# Antibody variants against nuclear transport factor 2

The target is nuclear transport factor 2 from *Dictyostelium discoideum*. The site combines its N-terminal helical region with a neighbouring beta-sheet edge, offering charged side chains, hydrophobic patches and exposed backbone.

Target sequence: MQSVDPQVVGVGKQFVEHYYGIFDSNRAGLTQIYQQQTTLTWEGKFLSGADAIVKHIVELPFQQTNRKINSIDCQQTYQPGIMITVTGTLIIDGEAKNQLKFVQVFNLASNNGSFLLINDFFRLVLD

Starting antibody Fv: VH: EVQLVQSGAEVKKPGESLKISCKASGYTFLSHWINWVRQMPGKGLEWMGRIFPGDSDTNYAGKFKDQVTISADKSISTAYLQWSSLKASDTAMYYCARHYDDHFGYFDYWGQGTLVTVSS VL: DIQMTQSPSSLSASVGDRVTITCRASQDIRNYLNWYQQKPGKAPKLLIYWASQYQTGVPSRFSGSGSGTDFTFTISSLQPEDIATYYCQQYKNLPYTFGQGTKVEIK

A model of the two together, with the target as the first chain:
Amino acid sequence: MQSVDPQVVGVGKQFVEHYYGIFDSNRAGLTQIYQQQTTLTWEGKFLSGADAIVKHIVELPFQQTNRKINSIDCQQTYQPGIMITVTGTLIIDGEAKNQLKFVQVFNLASNNGSFLLINDFFRLVLD
Amino acid sequence: EVQLVQSGAEVKKPGESLKISCKASGYTFLSHWINWVRQMPGKGLEWMGRIFPGDSDTNYAGKFKDQVTISADKSISTAYLQWSSLKASDTAMYYCARHYDDHFGYFDYWGQGTLVTVSS
Amino acid sequence: DIQMTQSPSSLSASVGDRVTITCRASQDIRNYLNWYQQKPGKAPKLLIYWASQYQTGVPSRFSGSGSGTDFTFTISSLQPEDIATYYCQQYKNLPYTFGQGTKVEIK
């Protein structure tokens, strides 16, 4: 039977819930997640390091966000780590009419029994 | 520690109203769907509908549309299932269950159930 | 609505037996199928999702297979604690629908 290790899926889903829980409640709290070595590509803009990344996210022109998650796919990587692809709909400022489809990719590196966010890609998906 | 704690058993008469609750804790209430599932005595599971508390988006199974109202109170992380006029055929166990993503729309955590008995 | 038909409706088997339950969808649901276990007096518990992927902590004796319209749930070696009713559930389209359940008992 071909399937992804359930522990890999469990870790990846827990990370996504944690990440968006912080993003959608208090984006400044993402300093807990982004590392000095993390890179983010946000809608084509490349950012390196926790300070630059968190500053960018805090300054986005959204007062509040929430999201409906469509899919979460996880695979173990050779480094080792976990690659996570998320698709969903971003709800901006509490308005159902302000819904934007998105994709986000997280690359987590294994580090002594825990996982660190190393790469992050965020893209709005146009029709 | 995700928990869904439902309100206690109810004994009602036909024609009475009822609102049962599902209180969520241990996760971000606004970002997960809450589903209601009916199980009539000795029968299987029936999906009734769901709500996304973040924007109050709701979906109902056709047989339950206009028969029940699903709602949520964001301030106390609680979802509700409500009847305006109960029938004897509403006698059943009612579960709440959550799911996070639509692609794998599985219910990973369930409430303990609320037994509703409607009799003359 | 997509109708889900389970077979058999009940079965009785000995400890260690291989148990097989089938689930048929009234239309193509690809892999959008879950399997739940419900022990008497308890809420259902997810075992299998996406037709064949198992949840963390689920014993390896449980498995699922199939795609499209025909799905199979298997217990490779039945244990006393596996006494329960098992339900398939499709989630490709709203409304989500369950099979009628299969009651599994020990001889």

All structures and binding changes here are computational predictions rather than experimental observations. Binder residues carry H: (heavy chain) or L: (light chain), and target residues have no prefix. Numbering is sequential along each chain, not an antibody scheme. Each candidate is built on, and compared with, the best design so far, called the working design.

## CDR-H3 and CDR-H1 between helix and sheet

The first candidate is H:Tyr100Lys, replacing a CDR-H3 ring that rests against Val16, Glu17, Ile69 and Ile72. It is predicted to diminish binding sharply. No reliable bound arrangement emerges. Lysine could in principle pair with Glu17, but its charge probably suits the three hydrophobic neighbours poorly.

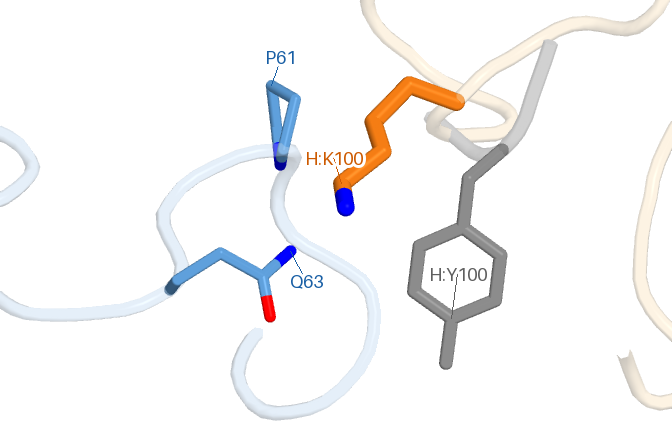
H:Tyr100Lys near Pro61 and Gln63, with the old binder overlaid on the new pose (old side chain gray, new orange, target residues blue). Here and below, any dashes link polar atoms that lie close in one sampled model; some don't hold up in repeat predictions, and the text doesn't count them.

In CDR-H1, H:Thr28His changes a threonine that only grazes Gly21. Predicted binding stays about level, so the swap is set aside. Histidine lies against Gly21 and Asp24, and nearby packing increases, but H:Leu30 and H:Ser31 lose their hydrogen bonds to Asn66. The gains and losses may cancel.

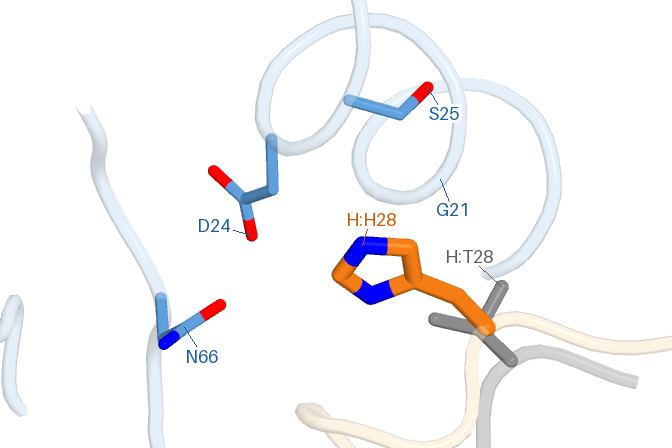
H:Thr28His with Gly21, Asp24, Ser25 and Asn66.

H:Thr28Tyr replaces the same threonine beside Gly21. This swap is predicted to boost binding and enters the working design. Tyrosine hydrogen-bonds to the backbone of Asp24 and Thr65 while contacting Asp24, Ser25 and Asn66. H:Ser31 trades its Asn66 bond for one to the Arg67 backbone, and CDR-H3 loses bonds to Asn70 and Lys13. The likely advantage is reach: a long ring tipped with a hydroxyl finds backbone groups that threonine and histidine miss.

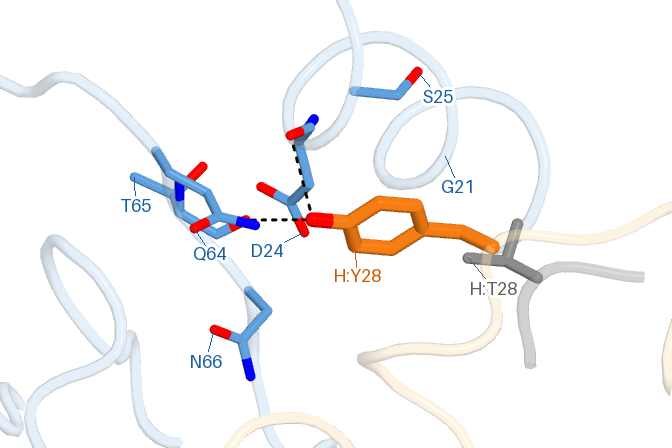
H:Thr28Tyr among Gly21, Asp24, Ser25, Thr65 and Asn66.

Next, H:Tyr100Leu puts an aliphatic side chain in place of the ring touching Glu17, Ile69 and Ile72. Predicted binding is greatly diminished, and the antibody's placement becomes uncertain. Since leucine is uncharged, charge cannot be the whole story at this position. The patch seems to need tyrosine's size or flat shape.

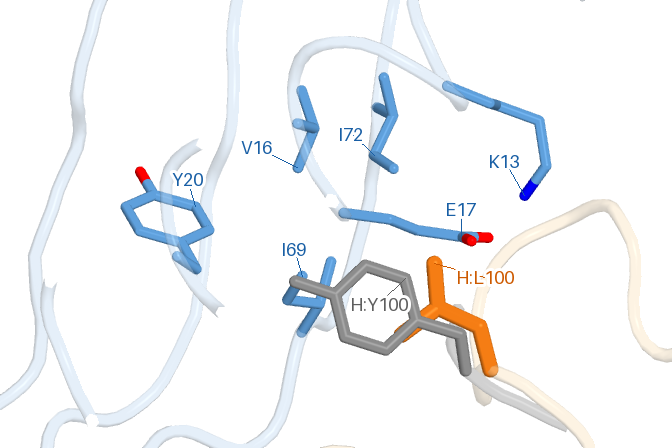
H:Tyr100Leu with Val16, Glu17, Tyr20, Ile69 and Ile72.

H:His32Trp enlarges a residue that both touches and hydrogen-bonds to Glu17. The swap is predicted to diminish binding severely. There is no dependable complex to inspect, but the fused rings may be too bulky for the space beside Glu17.

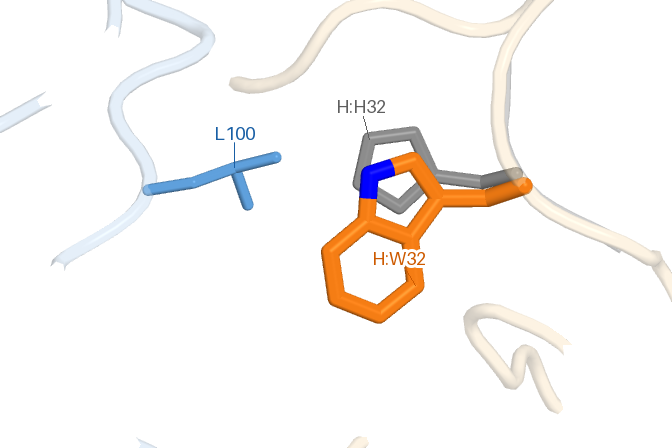
H:His32Trp near the target's Leu100, with the old binder overlaid on the new pose.

H:Tyr28Leu removes the ring that bridges the Asp24 and Thr65 backbones. Binding is predicted to diminish, so tyrosine stays. Leucine merely brushes Tyr20, Gly21 and Asp24, and the hydrogen bonds from H:Ser31 and H:His32 also disappear. This suggests that position 28 rewards polar reach more than hydrophobicity alone.

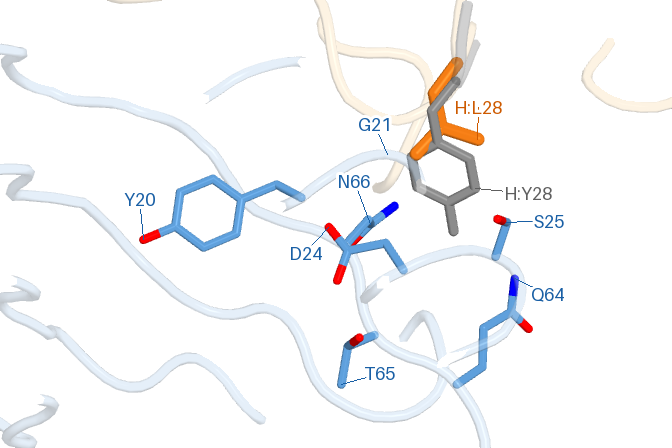
H:Tyr28Leu with Tyr20, Gly21, Asp24, Thr65 and Asn66.

H:His32Tyr returns to the histidine paired with Glu17. It is predicted to boost binding and is carried forward alongside H:Tyr28. Tyrosine keeps both the packing and the hydrogen bond to Glu17. Elsewhere, H:His103 gains contacts with Ile72 and H:Phe104 with Val9, while H:Arg98 loses its Glu17 salt bridge. The direct contacts do not explain the gain. Perhaps a single ring fits where tryptophan cannot, and tyrosine lets CDR-H3 settle more favorably.

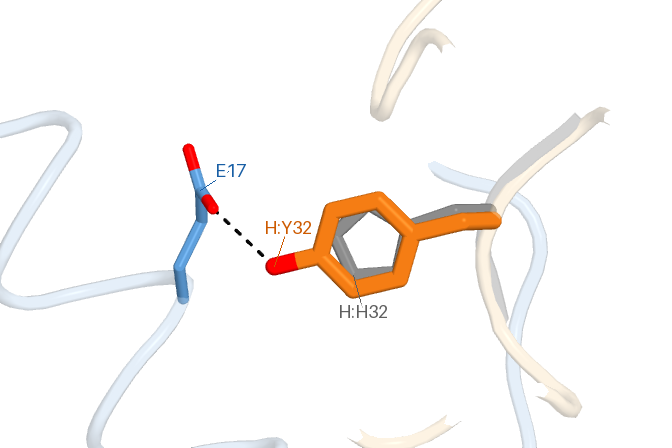
H:His32Tyr beside Glu17.

## The strand edge and neighbouring loops

One candidate combines H:Tyr28Leu with H:Asp102Met. The tyrosine bonds to the Asp24 and Thr65 backbones, and the aspartate makes a main-chain hydrogen bond with Ile69. Together the swaps are predicted to diminish binding strongly. Leucine touches Gly21 and Asp24 without those bonds, while methionine keeps the Ile69 bond and adds contact with Asn70. H:Phe52 and H:Asp55 both lose their packing against Ile91. Removing the tyrosine probably contributes, as it did on an earlier background, but methionine's share cannot be separated.

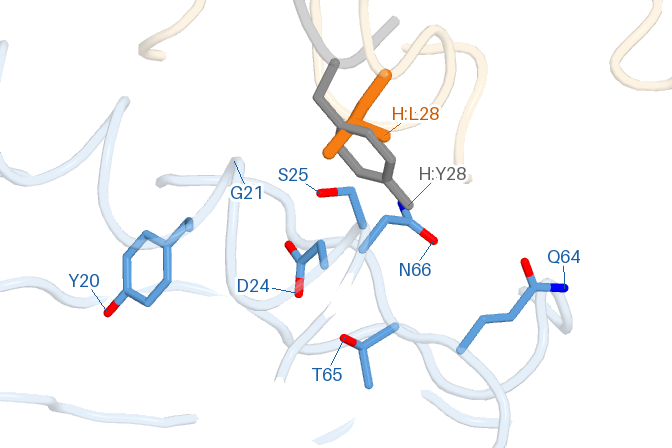
H:Tyr28Leu, one swap of the pair, with Gly21, Asp24, Ser25, Thr65 and Asn66.

Another pair, H:Tyr100Glu and H:Asp102Tyr, changes the ring against Glu17, Ile69 and Ile72 and the residue bonded to the Ile69 backbone. Predicted binding diminishes steeply, leaving no trustworthy pose. A carboxylate next to Glu17 and two isoleucines is a plausible cause, consistent with the other replacements of H:Tyr100, though the new ring at 102 could also interfere.

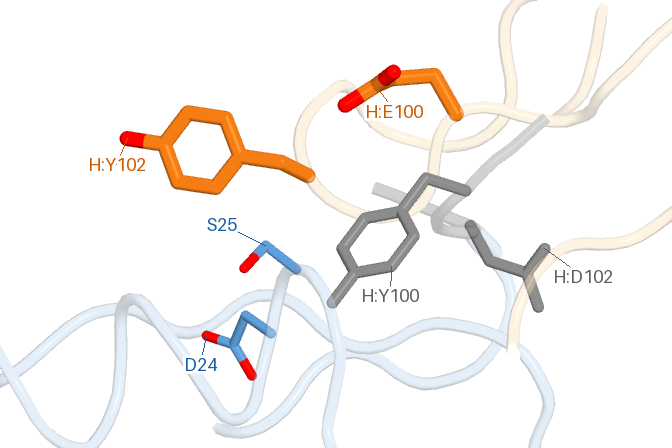
H:Tyr100Glu and H:Asp102Tyr with Asp24 and Ser25, the old binder overlaid on the new pose.

## CDR-L2 and the target's N-terminus

L:Gln53His alters a glutamine that skims Ser3 through Pro6, as well as Val9. Binding is predicted to be essentially unchanged, and glutamine remains. Histidine settles against Pro6 and Val9, but H:His103 loses its packing and hydrogen bond with Ile72, possibly offsetting that gain.

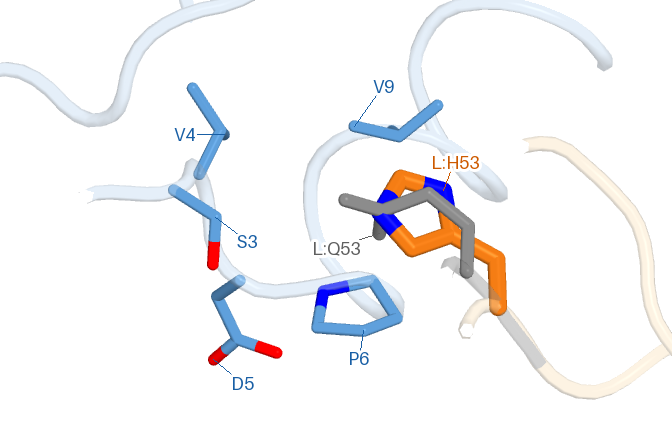
L:Gln53His with Ser3, Val4, Asp5, Pro6 and Val9.

L:Gln53Tyr changes that loosely placed glutamine again, now together with H:Asp102Glu at the Ile69 backbone contact. The pair is predicted to boost binding, and both swaps join the working design. Tyrosine covers Pro6 and Val9, while glutamate preserves the Ile69 bond and reaches Asn70. H:His103 loses its packing against Ile72 but keeps the hydrogen bond. Aromatic rings often sit well on proline, and glutamate adds length without changing charge. Either could help, but neither is tested alone.

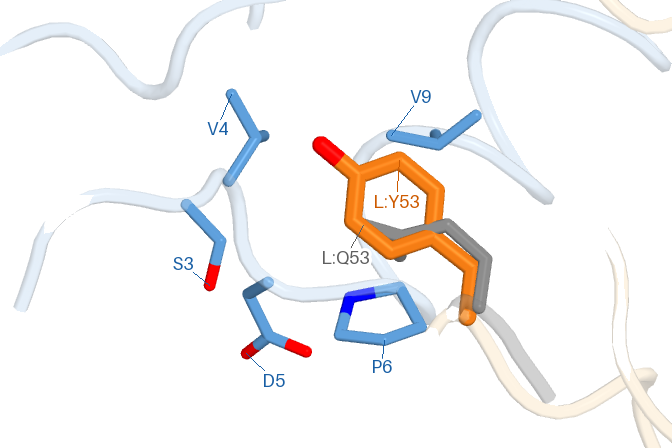
L:Gln53Tyr, one swap of the pair, with Ser3, Val4, Asp5, Pro6 and Val9.

## CDR-H1 and CDR-H2 around Arg67 and Lys68

H:Trp33Thr shrinks the side chain lying against Lys68. This is predicted to diminish binding substantially. Threonine makes no lasting target contact, and the bonds from H:Tyr28 to Thr65 and H:Ser31 to Arg67 are lost. The broad indole probably supports the lysine's hydrocarbon stem in a way that threonine cannot.

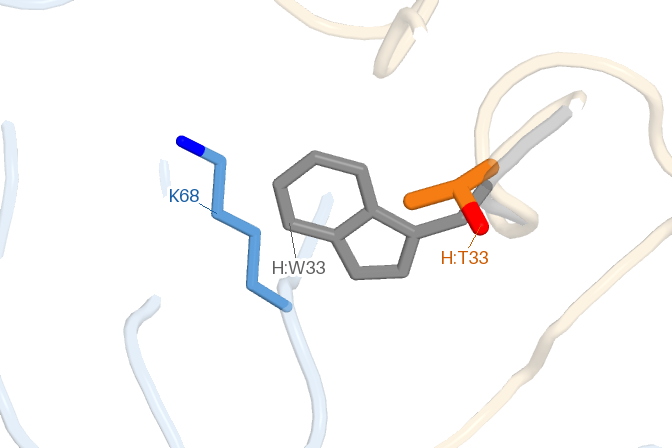
H:Trp33Thr beside Lys68.

With H:Ser31Phe, a large ring replaces the hydroxyl bonded to the Arg67 backbone. Modelled binding is heavily diminished, and the complex has no well-defined arrangement. Phenylalanine cannot make that side-chain hydrogen bond and likely crowds a loop that runs close to the target.

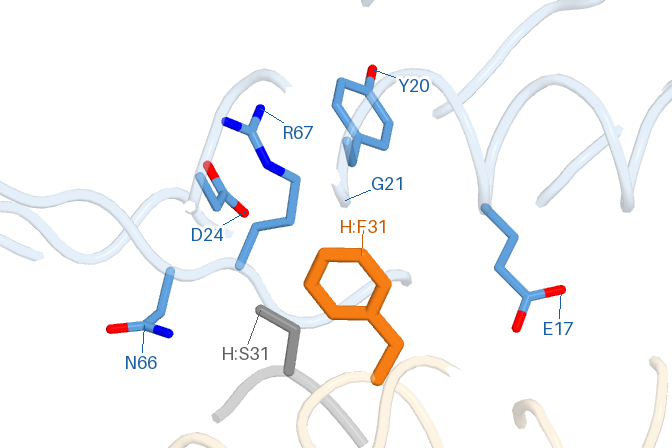
H:Ser31Phe with Glu17, Tyr20, Asp24, Asn66 and Arg67.

In CDR-H2, H:Asp55Trp replaces an aspartate that forms a salt bridge with Lys68, touches Ile91 and hydrogen-bonds to Gln99. Predicted binding holds about steady, so aspartate is retained. Tryptophan spreads across Lys68, Thr89, Leu90, Ile91 and Gln99. That wider packing may compensate for the lost polar contacts, which include the CDR-H1 bonds to Thr65 and Arg67.

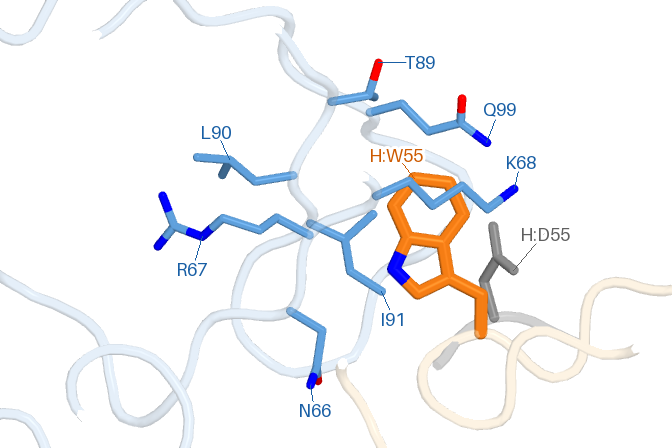
H:Asp55Trp with Lys68, Thr89, Leu90, Ile91 and Gln99.

## The whole interface

The best design of the series carries H:Thr28Tyr, H:His32Tyr, H:Asp102Glu and L:Gln53Tyr. Together they are predicted to boost binding greatly over the start, with a confidently modelled interface.

Final sequence: VH: EVQLVQSGAEVKKPGESLKISCKASGYYFLSYWINWVRQMPGKGLEWMGRIFPGDSDTNYAGKFKDQVTISADKSISTAYLQWSSLKASDTAMYYCARHYDEHFGYFDYWGQGTLVTVSS VL: DIQMTQSPSSLSASVGDRVTITCRASQDIRNYLNWYQQKPGKAPKLLIYWASYYQTGVPSRFSGSGSGTDFTFTISSLQPEDIATYYCQQYKNLPYTFGQGTKVEIK

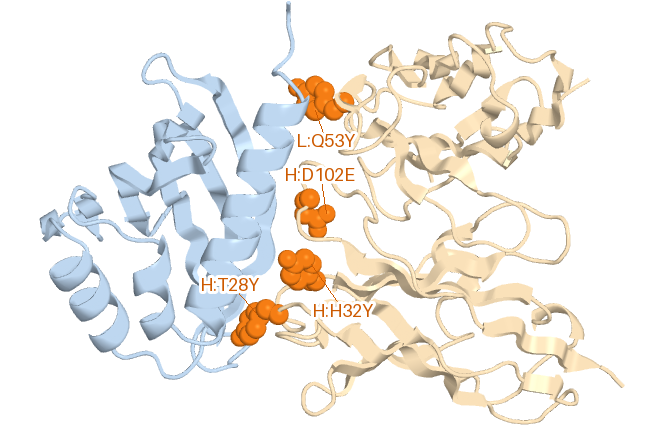
The final complex, with the target pale blue, the binder pale orange and side chains that differ from the start as orange spheres.

The predictions favor aromatic residues at several heavy-chain positions: H:Tyr100 between the helix and the Ile69/Ile72 patch, H:Trp33 against Lys68, H:Tyr28 reaching the Asp24 and Thr65 backbones, and H:Tyr32 bonded to Glu17. They also favor keeping H:Ser31 small and polar. H:Glu102 at the strand edge and L:Tyr53 over Pro6 and Val9 are supported only as a pair.

Around these, H:Asp55 and H:Asp57 meet Lys68 and H:Asp101 meets Lys13, although position 55 accepts broad packing in place of its charge. The changes to avoid, by these predictions, are charged or aliphatic replacements for H:Tyr100, leucine in place of H:Tyr28, a small residue in place of H:Trp33, and oversized rings at heavy-chain positions 31 and 32.